Student: A leucine sits exposed on a helix of this target, a hemerythrin-like domain-containing protein from Neisseriaceae. How does the starting nanobody meet it?

The target sequence is: MSFIQWTLDLATGFDDIDEQHQQLINCINKFYDADQTKDRDLIAKALQELIDCTTDHFHKEEQMLEEAGYHLLEQHKKVHLNFLSRMATYQNRFENGDDIGEELLNLLEGWLFRHIRINDHGYVEPVKKAGIR

The starting nanobody is: QVQLQESGGGLVQAGGSLRLSCAASGYTVSTYANAWYRQAPGKEREFVAAIDYGGITVYADSVKGRFTISRDNAKNTVYLQMNSLKPEDTAVYYCAALLPIGGKLKVYWGQGTQVTVSS

Backbone model:
């Protein structure tokens, strides 16, 4: 049983973006599984993979929005930058020996679904009108 | 090697201002995201402000309207202007670089500079 499941309401209709969102969900589920083991080496690896997954997705998504001339690109980048900056605090806390799994997983679940359903779906029609698929 | 050196901390009265500087070497500040964090004794390090390569800025709610992050690309330096300081702003302030290394994000930290705000 996965911690987060992909659902059709998350789909933006852009194949590359939807694939990246599914990959991000997979990275979150791997972090959940690692956290259940309480093995700090496994948790550290999964945490780094999750951060890399997130960073890569944000970069690619922002490139698409820039190419499309999306009028709210600046606001979208602010949401991404804020989230990455918070992720850095969890990585620091983990490196200092803290147990961050439950808190981070709650943040990821709550933030990710709201971000995809609201911020990412907000760009669907403008990006389609710019001719990007 | 990436190195970050903070300066500009000190003792200041409530309502006062300070400007922190973070001199960076080993990377170019205009090509990556840079951030300020702070840590009060016995507390977790917390986010204060960030600026990305495109000049987009974000702030923690507790400092919005009082603090401004900026950078000077020619000096390879990031700044934090802190106005209307409050005693709860007392902390060690850390500069951070959020660098993509080999397609992976790695966070580099400075040594910190103390800011003390007296009431």
């Amino acid at each position: 049983m996965s911690f987060i499941q992909w659902t059709l309401d998350l789909a933006t209709g852009f194949d590359d973006i939807d694939e990246q969102h599914q990959q991000l969900i997979n990275c979150i589920n791997k972090f959940y599984d690692a956290d259940q083991t309480k093995d700090r080496d496994l948790i550290a690896k999964a945490l780094q993979e999750l951060i890399d997954c997130t960073t890569d997705h944000f970069h690619k998504e922002e490139q698409m929005l820039e190419e499309a001339g999306y009028h709210l690109l600046e606001q979208h980048k602010k949401v991404h930058l804020n989230f990455l900056s918070r992720m850095a605090t969890y990585q620091n806390r983990f490196e200092n020996g803290d147990d961050i799994g439950e808190e981070l997983l709650n943040l990821l679940e709550g933030w990710l679904f709201r971000h995809i359903r609201i911020n990412d779906h907000g760009y669907v029609e403008p990006v389609k009108k710019a001719g990007i698929r | 090697q990436v190195q970050l050196q903070e300066s500009g901390g000190g003792l200041v009265q409530a309502g006062g201002s300070l400007r922190l500087s973070c001199a960076a070497s080993g990377y170019t500040v205009s090509t990556y995201a840079n951030a300020w964090y702070r840590q009060a004794p016995g507390k977790e390090r917390e986010f204060v402000a960030a600026i990305d390569y495109g000049g987009i800025t974000v702030y923690a709610d507790s400092v919005k309207g009082r603090f401004t992050i900026s950078r000077d690309n020619a000096k390879n330096t990031v700044y934090l202007q802190m106005n209307s300081l409050k005693p709860e702003d007392t902390a060690v302030y850390y500069c951070a670089a959020l660098l993509p290394i080999g397609g992976k994000l790695k966070v580099y930290w400075g040594q910190g500079t103390q800011v003390t705000v007296s009431s």

Tutor: That is target L81, covered by the binder's CDR2 residues A50, D52 and V58. The binder's framework lies along target S85, T89, N92 and R93, while CDR3 reaches the helix carrying target Q48, I51, D52 and T55. Both chains have a D52, and numbering is sequential along each chain, not by an antibody scheme. All the structures and binding effects we discuss are predicted, not measured.

Student: Does the binder's L105K mutant hold the target more tightly than the starting design does?

Tutor: No, it is predicted to bind far less tightly. In CDR3, L105 rests against target I51 and T55, and its backbone hydrogen-bonds to target Q48. Lysine keeps that bond and the T55 contact, meets target D52 and forms a salt bridge with target D56, but it leaves I51. The likely lesson is that an exposed charge pair cannot repay the lost hydrophobic packing. The starting design remains the current lead.

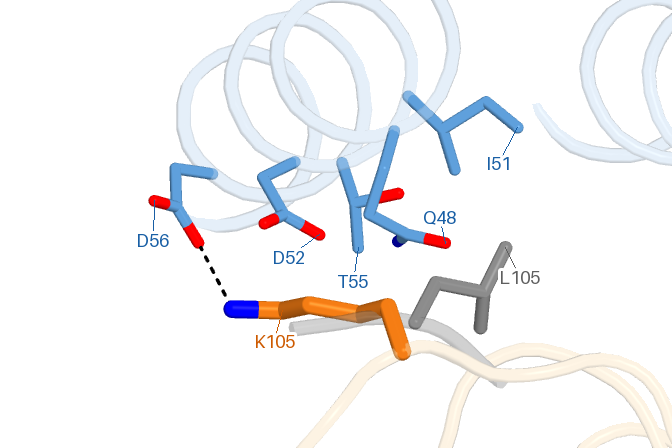
L105K is shown with the old side chain in gray, the new one in orange, and target Q48, I51, D52, T55 and D56 in blue. The close-ups each come from a single predicted structure, whose polar contacts are dashed; the text follows the consensus of the predictions, so the two can differ.

Student: I'm curious whether K104R leaves the target bound more firmly than the current lead does.

Tutor: No, about as firmly, by the prediction. Lysine and arginine at this CDR3 position both lie against target D52, so one long, positive side chain seems to stand in for the other. Binder L105 slips off target T55 at no evident cost. The lysine stays.

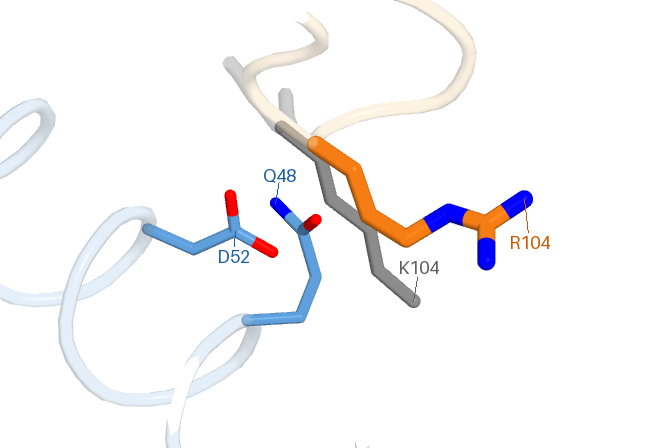
K104R is shown beside target Q48 and D52.

Student: Does V58F give this binder better affinity than the current lead has?

Tutor: No, its predicted affinity is far poorer. V58 nestles against target K78 and L81, where a small hydrophobic group can touch both the leucine and the lysine's carbon stem. With phenylalanine, the binder has no reliable placement on the target, so there are no new contacts to read. The ring may simply be too large for that space.

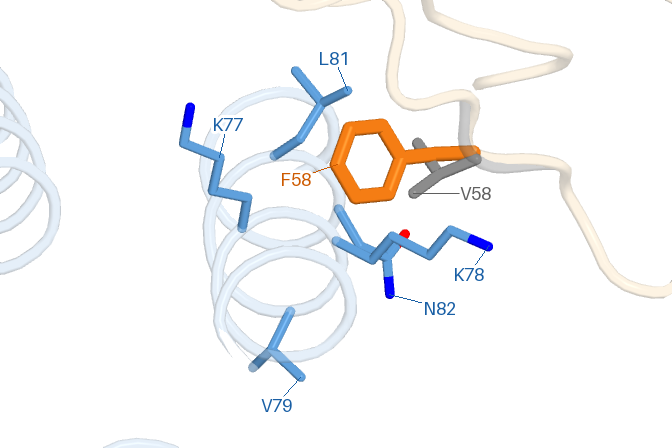
V58F is laid onto the earlier design's pose, with target K77, K78, V79, L81 and N82.

Student: What does V58W do to the binder's affinity?

Tutor: It lowers the computed affinity sharply. Valine's fit against target K78 and L81 again gives way to a complex too uncertain to interpret. Tryptophan is larger still than phenylalanine, which is consistent with limited room here.

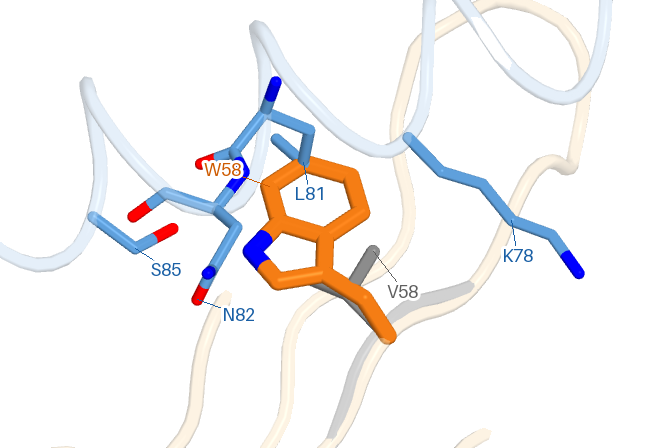
V58W is overlaid on the earlier design's pose, with target K78, L81, N82 and S85.

Student: Summarise the binding consequence of V58M.

Tutor: Predicted binding is greatly reduced. Methionine is hydrophobic and flexible, yet it also leaves the binder without a dependable position. So the trouble extends beyond aromatic rings, and I infer that the surface at target K78 and L81 suits valine's short, branched shape.

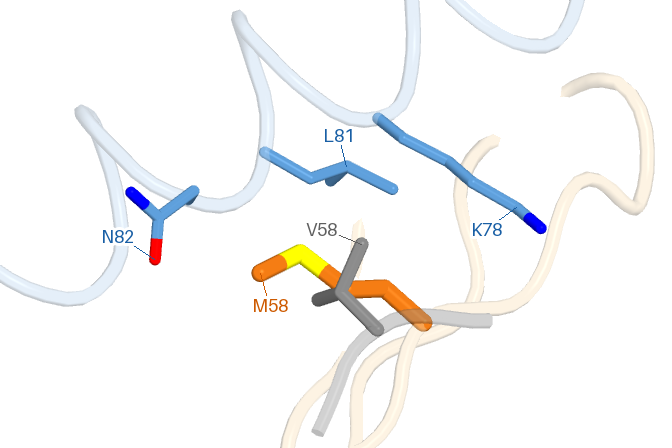
V58M is shown with target K78, L81 and N82.

Student: Should I expect L98V to leave binding intact, or change it?

Tutor: Expect a large change for the worse. In CDR3, L98 only grazes target S85, and the mutant has no trustworthy docked arrangement. So faint a contact does not explain the loss, though the leucine might help support the shape of the loop.

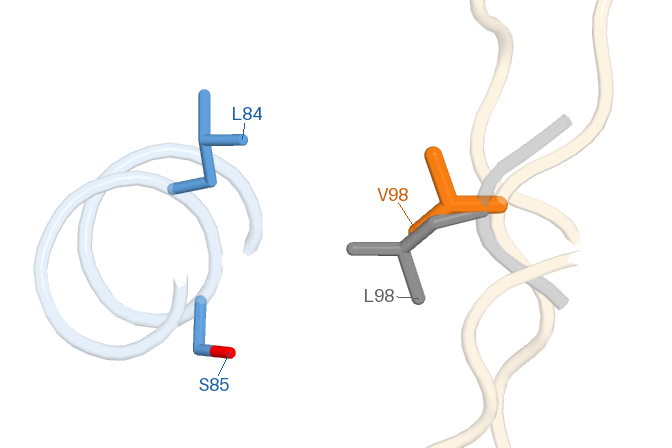
L98V is shown near target L84 and S85.

Student: Does the A33P mutant bind more tightly than the current lead?

Tutor: No, it is modelled as binding less tightly. Alanine and proline at this CDR1 position both just brush target L81, and binder W109 even gains a contact with target A88. The contacts do not account for the decline. Proline restricts the backbone and removes an amide hydrogen, which may disturb the local fold.

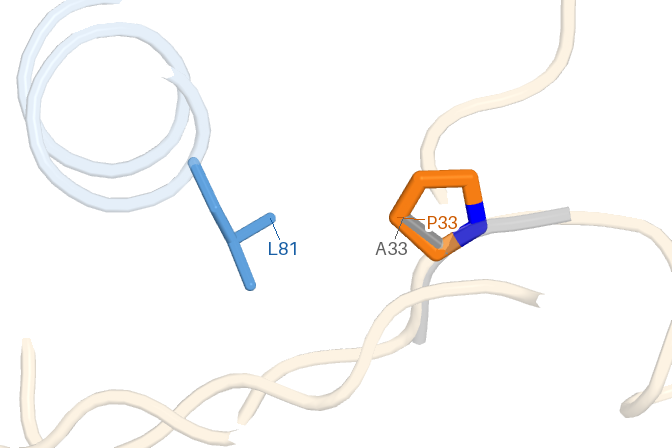
A33P is shown next to target L81.

Student: I wonder whether V58Q leaves the target bound more firmly.

Tutor: No, far less firmly in the prediction. The binder adopts a different pose. Where valine lies on target K78 and L81, glutamine instead sits against target T89 and Y90, hydrogen-bonding to target R93 and the backbone of target R86. Those bonds belong to another arrangement, so they are no addition to the original interface. Like the other replacements here, glutamine is longer than valine and lacks its branch near the backbone, which again suggests a problem of shape.

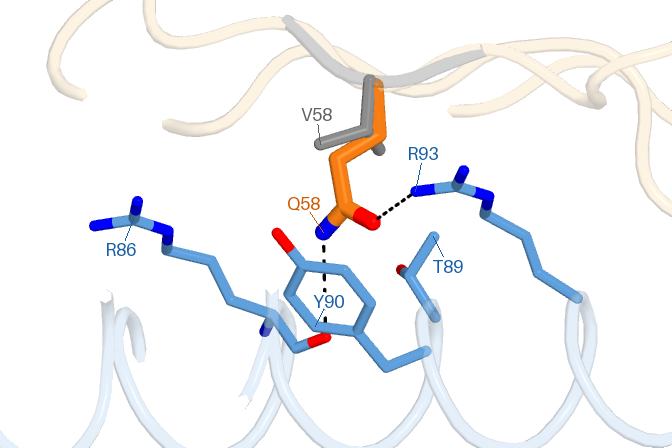
V58Q is shown with the old binder laid onto the new pose, beside target R86, T89, Y90 and R93.

Student: Does I56E give better affinity than the current lead has?

Tutor: No, the computed affinity is much poorer. In CDR2, I56 lies across target E74, K77 and K78. Glutamate could in principle pair with the lysines, but no convincing complex emerges. Probably isoleucine is using the nonpolar stems of these charged residues, whereas a carboxylate is costly to bury and may be repelled by E74.

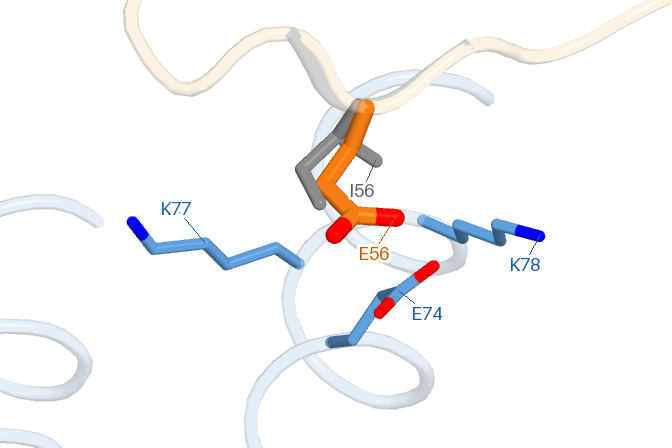
I56E is laid onto the earlier design's pose, with target E74, K77 and K78.

Student: What does Y53S do to affinity?

Tutor: Nothing meaningful, as predicted affinity holds steady. This CDR2 tyrosine only skims target H59, and serine makes no lasting contact, while binder W109 picks up target A88. The ring appears dispensable, but removing it brings no advantage, so the starting design is still the current lead.

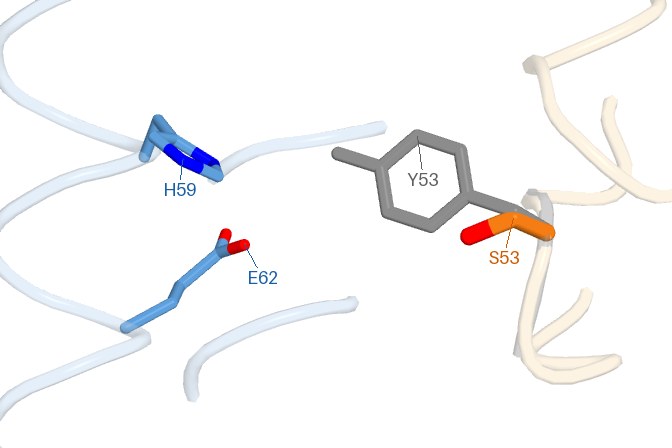
Y53S is shown with target H59 and E62.

Student: Sum up what T57Y means for binding.

Tutor: Predicted binding is essentially unaltered. Threonine and tyrosine alike make only glancing contact with target K78. Although this position lies between binder I56 and V58, neighbouring side chains on a strand tend to face opposite ways, so the added bulk probably points away from the target. The mutation is not kept.

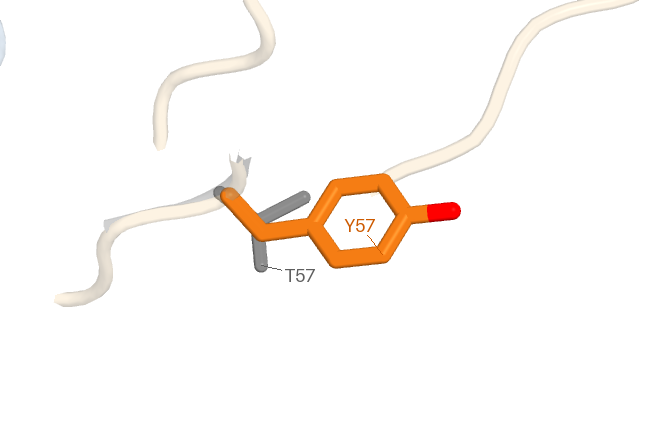
T57Y is shown with no target residue close enough to be drawn.

Student: Should I expect K104T to preserve binding, or change it?

Tutor: Expect it to change for the better. Lysine merely leans on target D52, whereas threonine keeps that contact and hydrogen-bonds to target D52 and T55. Its short side chain seems to place a hydroxyl where this helix can use it, which neither lysine nor arginine offers despite their complementary charge.

The surroundings shift too. Binder L105 gains target M87 and A88 while giving up T55 and its backbone bond to Q48. Binder L98 settles onto target S85, and binder R45 leaves target N92. The K104T mutant becomes the current lead.

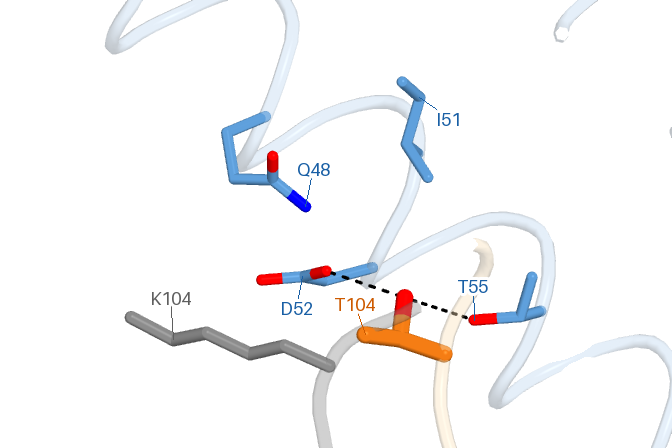
K104T is shown with target Q48, I51, D52 and T55.

Student: With P100W added, does the binder hold the target more tightly than the current lead does?

Tutor: Yes, it is predicted to bind more tightly. In CDR3, P100 has no persistent contact with the target, but tryptophan spreads over target D52, T55 and D56. Its broad ring plausibly helps by covering helix surface that proline cannot reach.

Elsewhere, binder Y32 meets target L84, and binder L105 recovers its backbone bond to target Q48 while leaving M87. Binder L98 eases off target S85, and binder T104 loses its hydrogen bond to target T55. The current lead now carries both K104T and P100W.

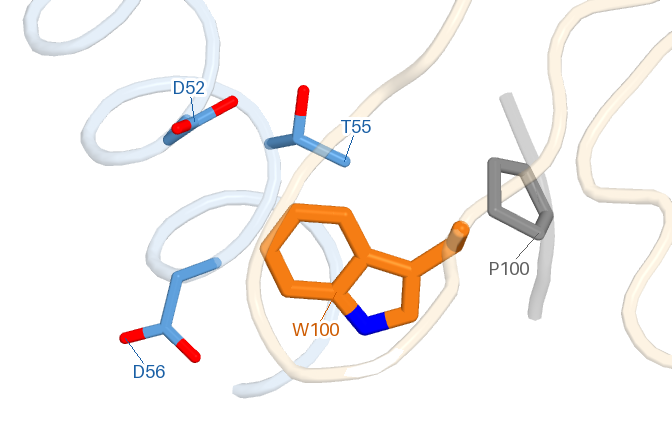
P100W is shown with the old binder laid onto the new pose, beside target D52, T55 and D56.

Student: I'm curious whether I101R leaves the target more firmly bound.

Tutor: No, it is computed to bind about as firmly. Neither isoleucine nor arginine at this CDR3 position engages the target consistently. The new charge apparently finds no partner, even though the adjacent W100 lies on an acidic patch. The isoleucine stays.

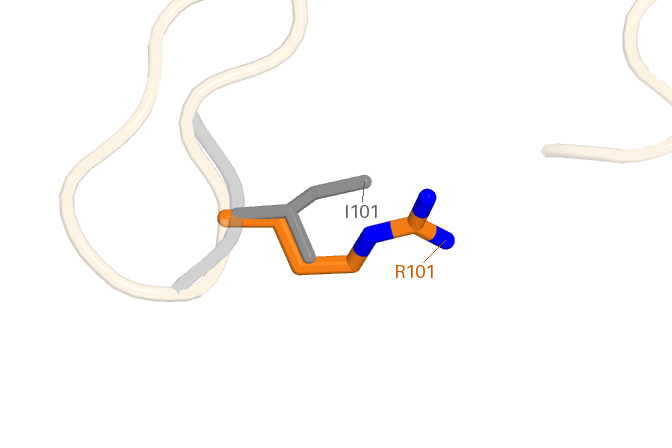
I101R is shown with no target residue near enough to appear.

Student: Does L105V give better affinity than the current lead has?

Tutor: No, the predicted affinity is far poorer. Valine keeps the contact with target T55 and the backbone bond to target Q48, but loses target I51 and the backbone bond that leucine now makes to target D52. Binder W100 also comes away from that aspartate. Both lysine and valine forfeit I51, suggesting that this position needs leucine's reach as well as its nonpolar tip. The leucine is retained.

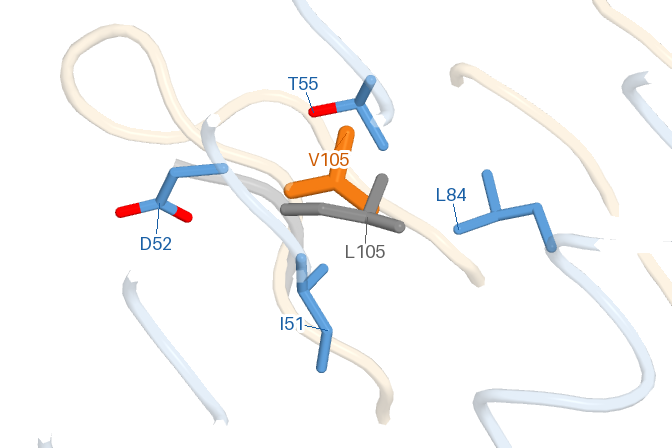
L105V is shown with target I51, D52, T55 and L84.

Student: Which design comes out best overall?

Tutor: The nanobody with K104T and P100W, which is predicted to bind far better than the starting design and has a confidently modelled interface.

Its sequence is: QVQLQESGGGLVQAGGSLRLSCAASGYTVSTYANAWYRQAPGKEREFVAAIDYGGITVYADSVKGRFTISRDNAKNTVYLQMNSLKPEDTAVYYCAALLWIGGTLKVYWGQGTQVTVSS

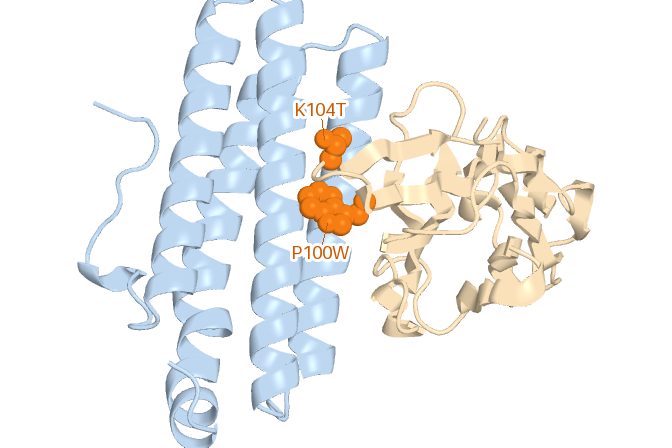
The whole final complex is shown with the target in pale blue, the binder in pale orange, and the side chains changed by P100W and K104T as orange spheres.

Student: So what does this target want from a binder?

Tutor: The predictions favor branched hydrophobic side chains in CDR2, with I56 across target E74, K77 and K78, and a compact V58 against target K78 and L81. In CDR3 they favor a broad aromatic at 100 over target D52, T55 and D56, a small hydrogen-bonding residue at 104 beside target D52, and leucine at 105 reaching target I51.

The framework supplies further contacts, though no mutant tests them. Binder Y37 and F47 lie on target S85, binder R45 and W109 meet target N92, and binder E44 forms a salt bridge with target R93.

The substitutions at binder positions 53, 57 and 101 make little predicted difference. The predictions argue against longer side chains at 58, proline at 33, and shortening L98 or L105 to valine. They also disfavor trading hydrophobic packing for a charge at 56 or 105, even with an opposite charge nearby on the target.